# Editing a minibinder against a Rhodobacterales SCP domain-containing protein

The target was an SCP domain-containing protein from Rhodobacterales.

Target sequence: MAAVGQDVADRGQAALAWINAFRAKEGRAPLDVSRDLTRAAAAHATDMARKGYFSHSGSDGSSIADRARRAGYRFCFIAENIAKGQRGLEGVLTGWAGSPGHRKNMLAPEAESVALVEAPGRIWVMMLGRDGC

Starting binder: NPDLLLLPPAVMIEINPDGTYEFEGSMTIHKAGLTEKEFKKAVKEAEKEMKKTEKEAKKAAKKLGLPIRITRRKIIPKQ

Predicted structure:
Amino acid sequence: MAAVGQDVADRGQAALAWINAFRAKEGRAPLDVSRDLTRAAAAHATDMARKGYFSHSGSDGSSIADRARRAGYRFCFIAENIAKGQRGLEGVLTGWAGSPGHRKNMLAPEAESVALVEAPGRIWVMMLGRDGC
Amino acid sequence: NPDLLLLPPAVMIEINPDGTYEFEGSMTIHKAGLTEKEFKKAVKEAEKEMKKTEKEAKKAAKKLGLPIRITRRKIIPKQ
Repeated sequence: MAAVGQDVADRGQAALAWINAFRAKEGRAPLDVSRDLTRAAAAHATDMARKGYFSHSGSDGSSIADRARRAGYRFCFIAENIAKGQRGLEGVLTGWAGSPGHRKNMLAPEAESVALVEAPGRIWVMMLGRDGC
Repeated sequence: NPDLLLLPPAVMIEINPDGTYEFEGSMTIHKAGLTEKEFKKAVKEAEKEMKKTEKEAKKAAKKLGLPIRITRRKIIPKQ
């Protein structure tokens, strides 16, 4: 499914095999791509690219929680990894996996859903979550 | 230099079964490919980002009327 934002690439499905192989090595259940989380991630990635900032805080003061809920994702668990400058999908995934805090998010046992998008300027947003709680 | 991999803190939020709004921020800063000046700057920027996201988590928990638990982790891997 294409990304909802202009100039944003939805990378979730392309990354899914890598993410789930990584999770399986650590005994974690696989994730599925979430349309709602993809929408939240795309909106934030677009905002950062267009307004020239890099932060978990949106330009409107929104938190990751606010953005997930705006996209219709009523989480009991939500996590976000962002990155800037990595040239490709494997580079960003291995970069986060080599960072203990970011790795912990990728391996969260609570998570059932994932989204990953790429915006202009090599801006990457991954969200992980669980809803229906 | 492998990097432009100055990653901001990782952020996680959970609404626990006991009603607690749990926020965890974790920063991991790679020194490889950075001068000492660049490394010190990256640490300061990561700490600033951590404080900003904690502030927003506190506001969100207050809006929900939930007590908040904050965990902060700092990790600097060997090079």

All structures and effects on binding described here were computed, and none was measured.

## Round 1: A10Q and I75R

With A10Q and I75R, the binder ranked far lower than the start, which remained the working design. A10 had nestled against target G101 and H102, and I75 against target P100. The variant could not be placed reliably. Longer polar side chains may have disrupted this snug fit, but neither edit was tested alone.

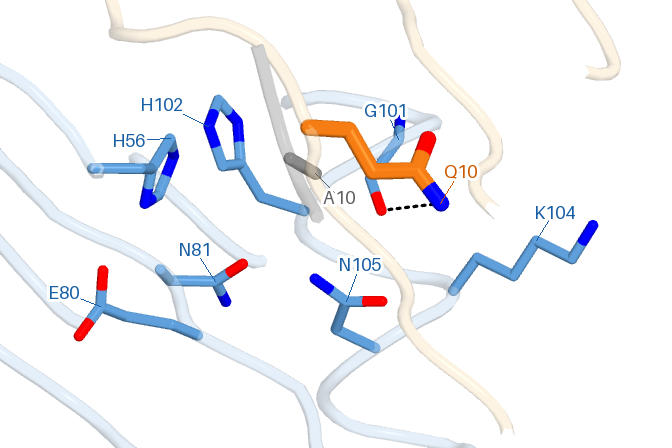
A10Q near target G101 and H102, with the old side chain gray, the new one orange and target residues blue. Dashes in these pictures mark polar contacts in a single prediction; the description keeps to bonds found in a majority of the models.

## Round 2: L7F and E56D

L7F and E56D improved the modelled interface and were kept. In the binder's helix, the shorter D56 retained the hydrogen bond to target S57 and settled against S63. In the N-terminal loop, F7 gave up leucine's contacts with target A83, W96 and H102. That makes aspartate the likelier contributor, although the pair cannot be separated.

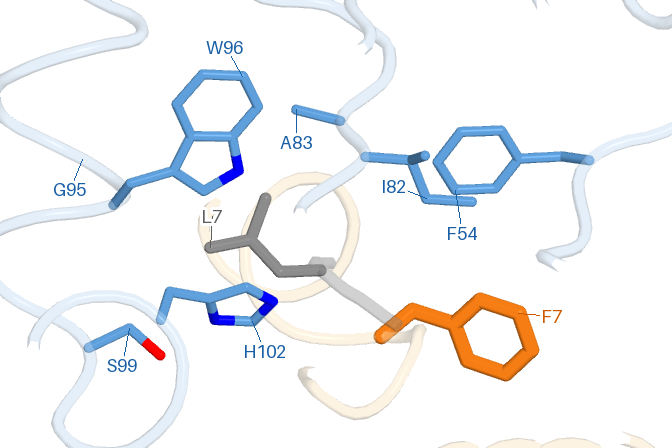
L7F with target A83, W96 and H102.

## Round 3: V11I and E14R

Adding V11I and E14R gave a design predicted to bind more tightly, and both were carried forward. On the binder's first strand, I11 preserved backbone hydrogen bonds to target E80 and N105. E14 had bridged to target R130 but lay near the acidic E110. R14 paired with E110 instead, plausibly turning repulsion into attraction.

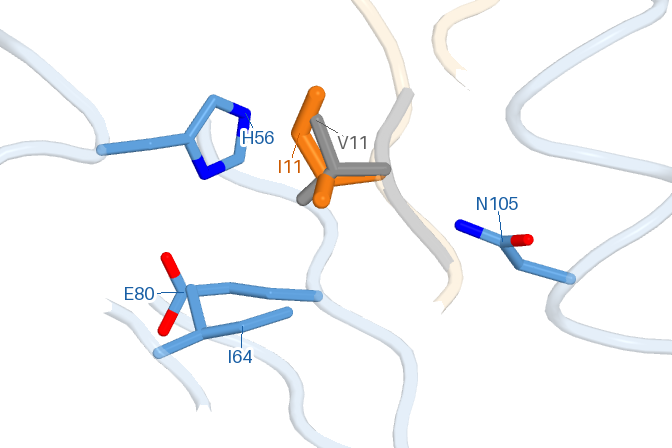
V11I among target H56, I64, E80 and N105.

## Round 4: A10K and D56T

The variant with A10K and D56T was expected to be a far weaker binder and was dropped. K10 brought its positive charge close to target K104, and T56 lacked the hydrogen bond to target S57. The binder shifted, breaking I11's backbone bonds to target E80 and N105 and pulling M12 off target A79. Lysine's bulk and charge may have pried the strand loose.

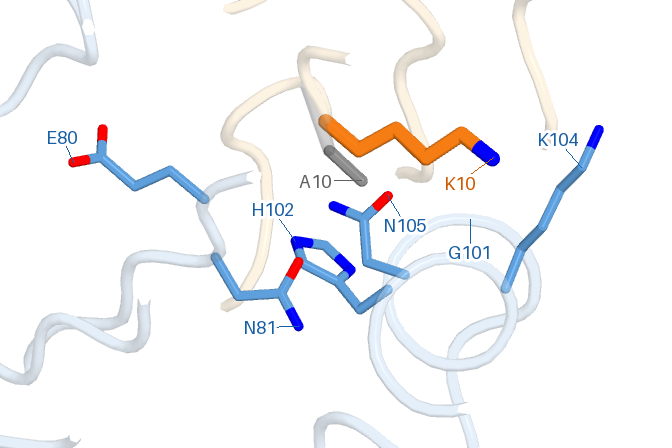
A10K beside target G101, K104 and N105.

## Round 5: E49Q and L64A

The helix edits E49Q and L64A ranked lower and were discarded. Q49 still hydrogen-bonded to target S55, but exchanged a bond to the target backbone at H56 for one at F54. A64 lost a glancing contact with target R69, and binder K63 lost its salt bridge to target D66. Either region could account for the decline.

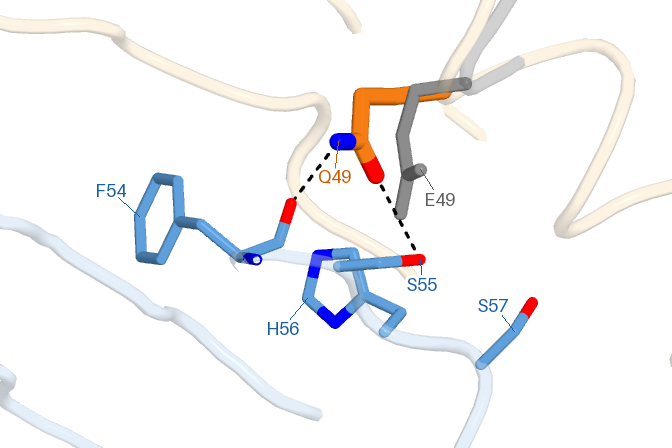
E49Q alongside target F54, S55 and H56.

## Round 6: F7L, A60D and P77I

Together, F7L, A60D and P77I ranked higher and entered the working design. The restored L7 lay against target A83 and H102. D60 formed a salt bridge with target R69, which may have outweighed its proximity to the target's acidic D66. I77 made no lasting contact, and binder I15 slipped away from target F75.

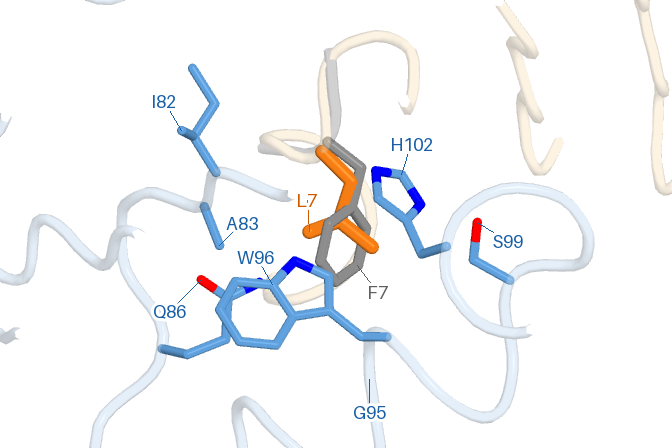
F7L near target A83 and H102.

## Round 7: D3N and L4H

D3N and L4H left predicted binding essentially unchanged and were not kept. The binder's loop lost both D3's backbone hydrogen bond to target Q86 and L4's contact with target G95, suggesting that these peripheral interactions contributed little.

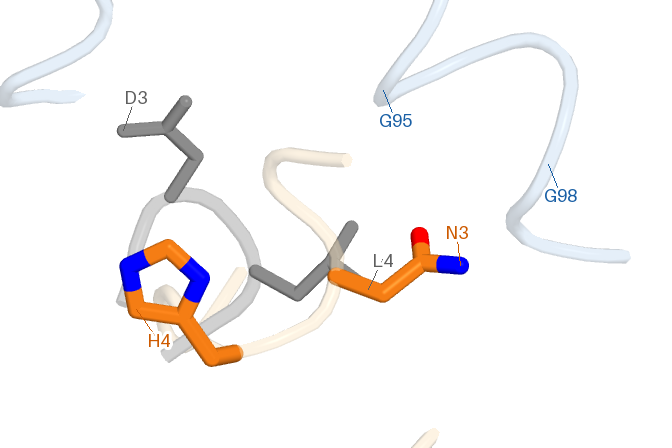
L4H and D3N with target G95 and G98, the old binder superimposed on the new pose.

## Round 8: D3W and I75Y

With D3W and I75Y the ranking was about level, so the working design stood. W3 only grazed target R87, and the bond to Q86 disappeared. Y75 rested on target P100 as isoleucine had, while binder T28 gained a hydrogen bond to target S99. Position 75 apparently had room for a ring.

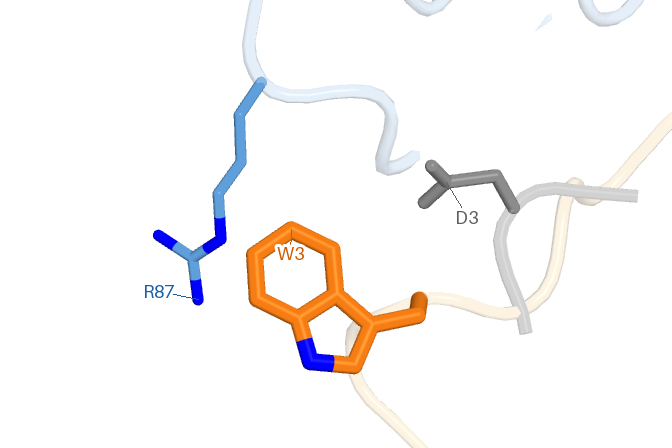
D3W near target R87, the old binder superimposed on the new pose.

## Round 9: I15L and R73Y

I15L and R73Y made no appreciable difference to the ranking and were set aside. L15 kept its backbone pairing with target C76 and added packing there and at F75. Y73 removed a positive charge near target K104 but scarcely reached that residue. Both changes looked chemically favorable, so the contacts do not explain the flat result.

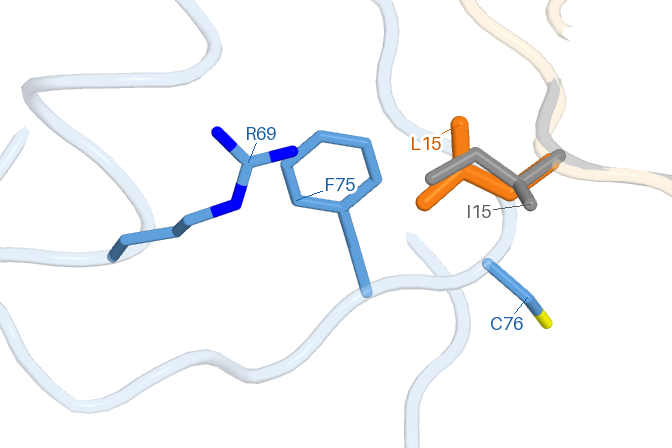
I15L beside target F75 and C76.

## Round 10: A10G, E49D and M50F

The modelled interface deteriorated with A10G, E49D and M50F, and none was retained. G10 made a backbone hydrogen bond to target H102 but lacked alanine's methyl group for packing. D49, a carbon shorter than glutamate, lost the hydrogen bonds to target S55 and H56, suggesting that reach mattered. Position 50 had no stable target contact before or after.

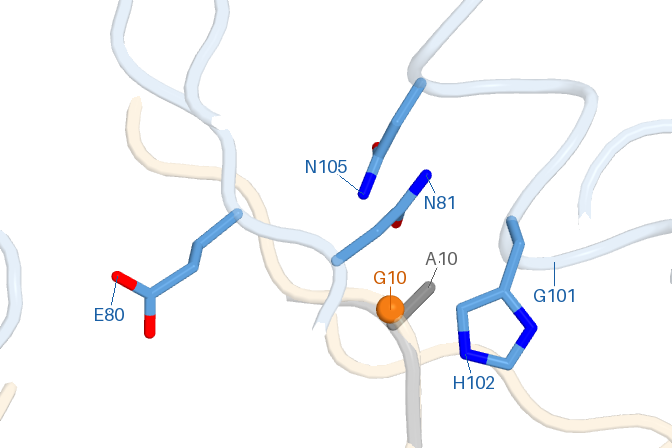
A10G next to target G101 and H102.

## Round 11: P9T, I11E and I13V

The combination of P9T, I11E and I13V was predicted to bind more weakly and was rejected. Backbone hydrogen bonds survived at all the edited positions. However, E11 placed a carboxylate against the target's hydrophobic I64 and near its acidic E80, probably a costly setting. The smaller V13 lost packing with target I78. The binder's loop also rearranged, with L5 and L6 engaging the target as L7 let go.

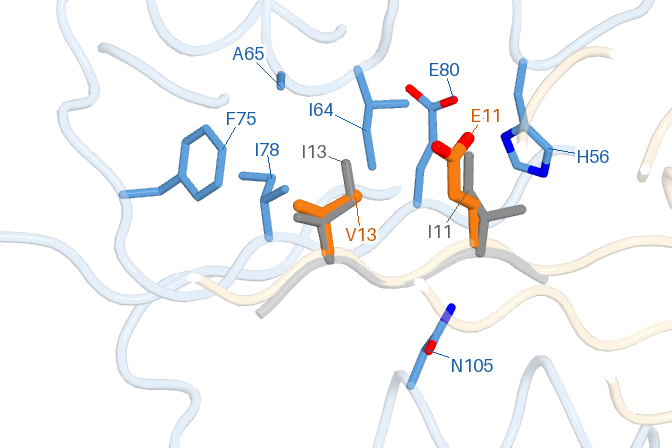
I11E and I13V among target I64, I78 and E80.

## Round 12: M12L and D60W

M12L with D60W ranked below the working design and went no further. L12 covered target F77 and A79 as methionine had. W60 spread over target A65, D66 and F75 but sacrificed the salt bridge to R69, while binder L7 left target A83. The added packing may have been a poor exchange for the charge pair.

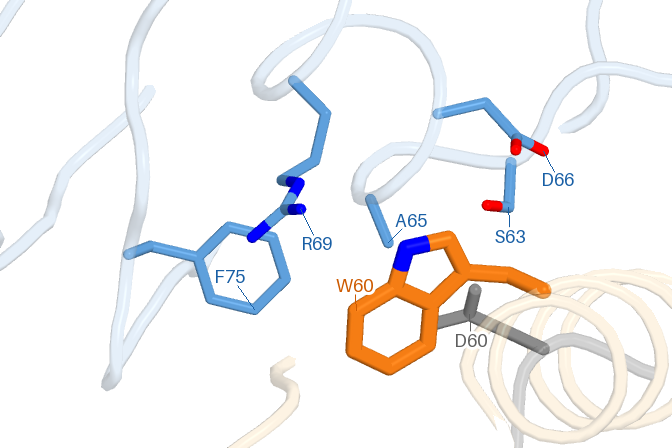
D60W with target A65, D66, R69 and F75.

## Round 13: L7H and A10G

Predicted binding held steady with L7H and A10G, which were not adopted. H7 lost hold of target A83 and H102, and G10 only skimmed its surroundings. New contacts from binder S26 and T28 around target S99 and G101 may have compensated. Glycine's tolerance here points toward the other edits in round 10, particularly E49D.

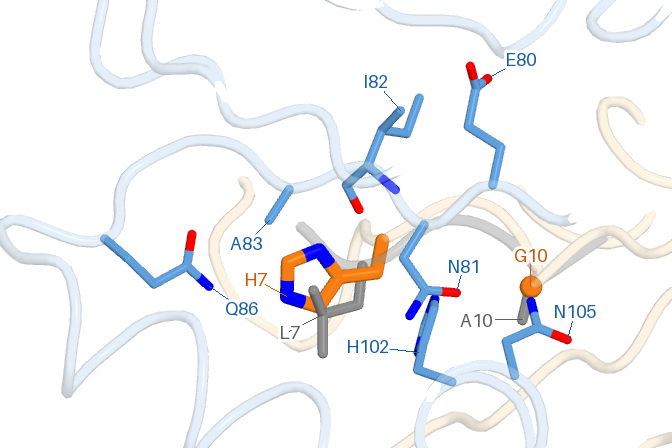
L7H and A10G near target A83, H102 and N105.

## Round 14: A10N, I13F and I77Y

A10N, I13F and I77Y were expected to make a weaker binder and were dropped. Yet N10 added a hydrogen bond to the backbone of target G101, F13 extended to target A65, and Y77 reached target P100. These contacts do not explain the loss, though larger side chains may have strained the fit of the first strand.

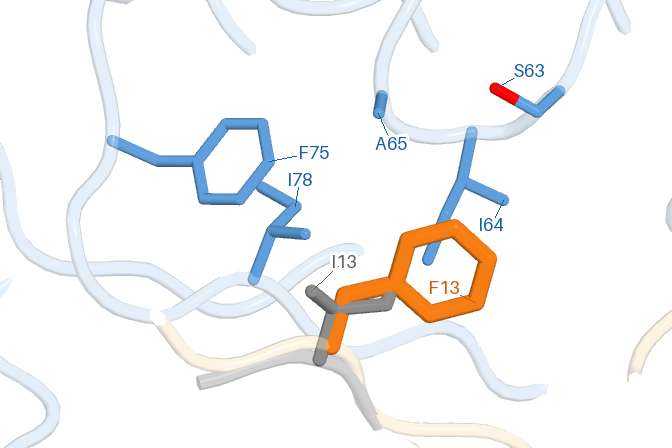
I13F among target I64, A65, F75 and I78.

## Round 15: L6I, T53A and L64E

The variant carrying L6I, T53A and L64E roughly tied with the working design and did not replace it. I6, like leucine, had no persistent partner. A53 lost contact with target H56, while E64 gained a salt bridge to target R69. These effects may have cancelled, or each may have been small.

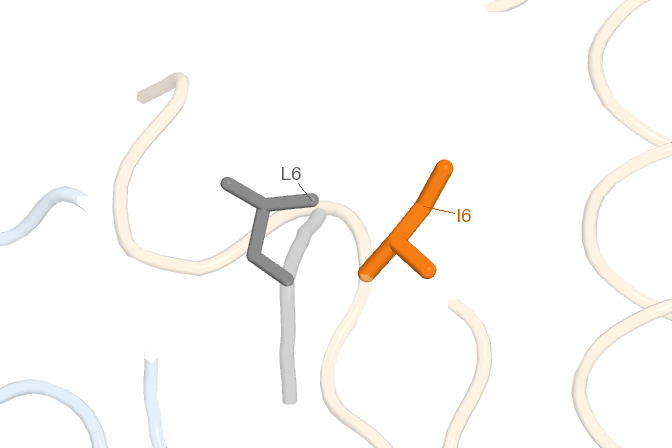
L6I with the old binder superimposed on the new pose and no target residue near enough to draw.

## Round 16: D3A, P8R and E24L

D3A, P8R and E24L ranked about the same and were left out. R8 preserved proline's contacts with target F54, I82 and H102 and added a hydrogen bond to the F54 backbone. L24 replaced a salt bridge to target K104 with packing, while binder A3 and L7 disengaged. None of the lost interactions appeared indispensable.

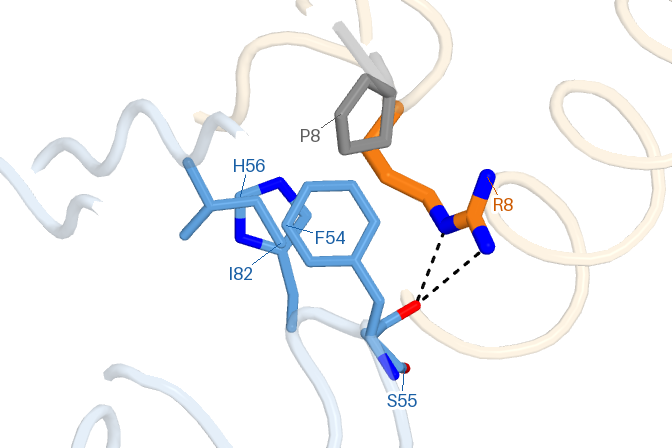
P8R beside target F54 and I82.

## Round 17: I11V and I13L

The modelled interface was about as good with I11V and I13L, and the working design was unchanged. V11 matched isoleucine's contacts. L13 stayed against target I64 and I78 but released F75, which binder Y21 picked up. Valine's adequacy here suggests, without proving, that E14R drove the gain in round 3.

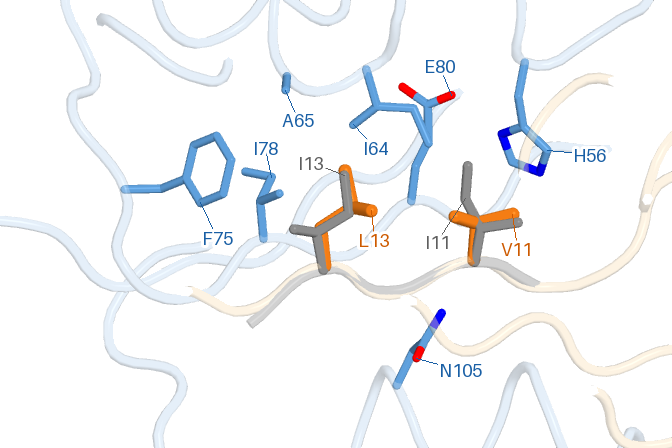
I11V and I13L with target H56, I64, F75 and I78.

## Round 18: L6D, L7Y and T53N

L6D, L7Y and T53N had little net effect on predicted binding and were not taken up. D6 brushed target S99 and H102, and Y7 traded leucine's packing for a faint contact with target F54. N53 still leaned on target H56. The loop again seemed permissive.

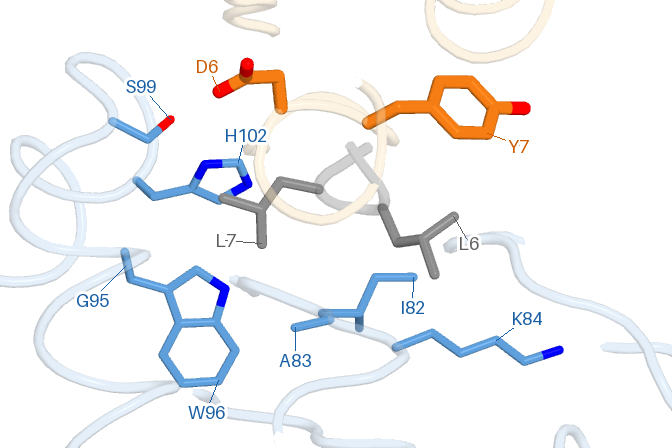
L7Y and L6D near target A83, S99 and H102.

## The best design and what the target favors

The round 6 design was the best overall and ranked far above the start. It carried V11I, E14R, E56D, A60D and P77I, with position 7 back at leucine.

Final binder: NPDLLLLPPAIMIRINPDGTYEFEGSMTIHKAGLTEKEFKKAVKEAEKEMKKTEKDAKKDAKKLGLPIRITRRKIIIKQ

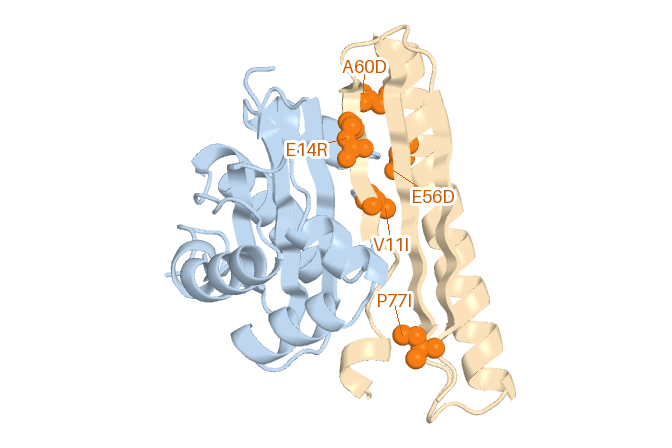
The final complex, with the target pale blue, the binder pale orange and side chains that differ from the start as orange spheres.

The predictions favor a binder strand whose positions 11, 13 and 15 pair with the target backbone at E80, I78 and C76. Medium-sized aliphatic side chains suit these positions, with a hydrophobic residue at 12 over target F77 and A79 and arginine at 14 facing target E110. Position 10, against target G101 and H102, is best kept small.

On the binder's helix, the favored set is glutamate at 49 to reach target S55 and H56, aspartate at 56 for target S57, and aspartate at 60 for target R69. Binder loop positions 3, 4 and 6 to 8 appear more forgiving, and either isoleucine or tyrosine at 75 can cover target P100.

Because the edits came in groups, these preferences remain inferences. The predictions argue against larger polar or charged residues at binder position 10, an acid at 11, an aromatic ring at 13, and edits that disturb the polar contacts at 49, 56 and 60.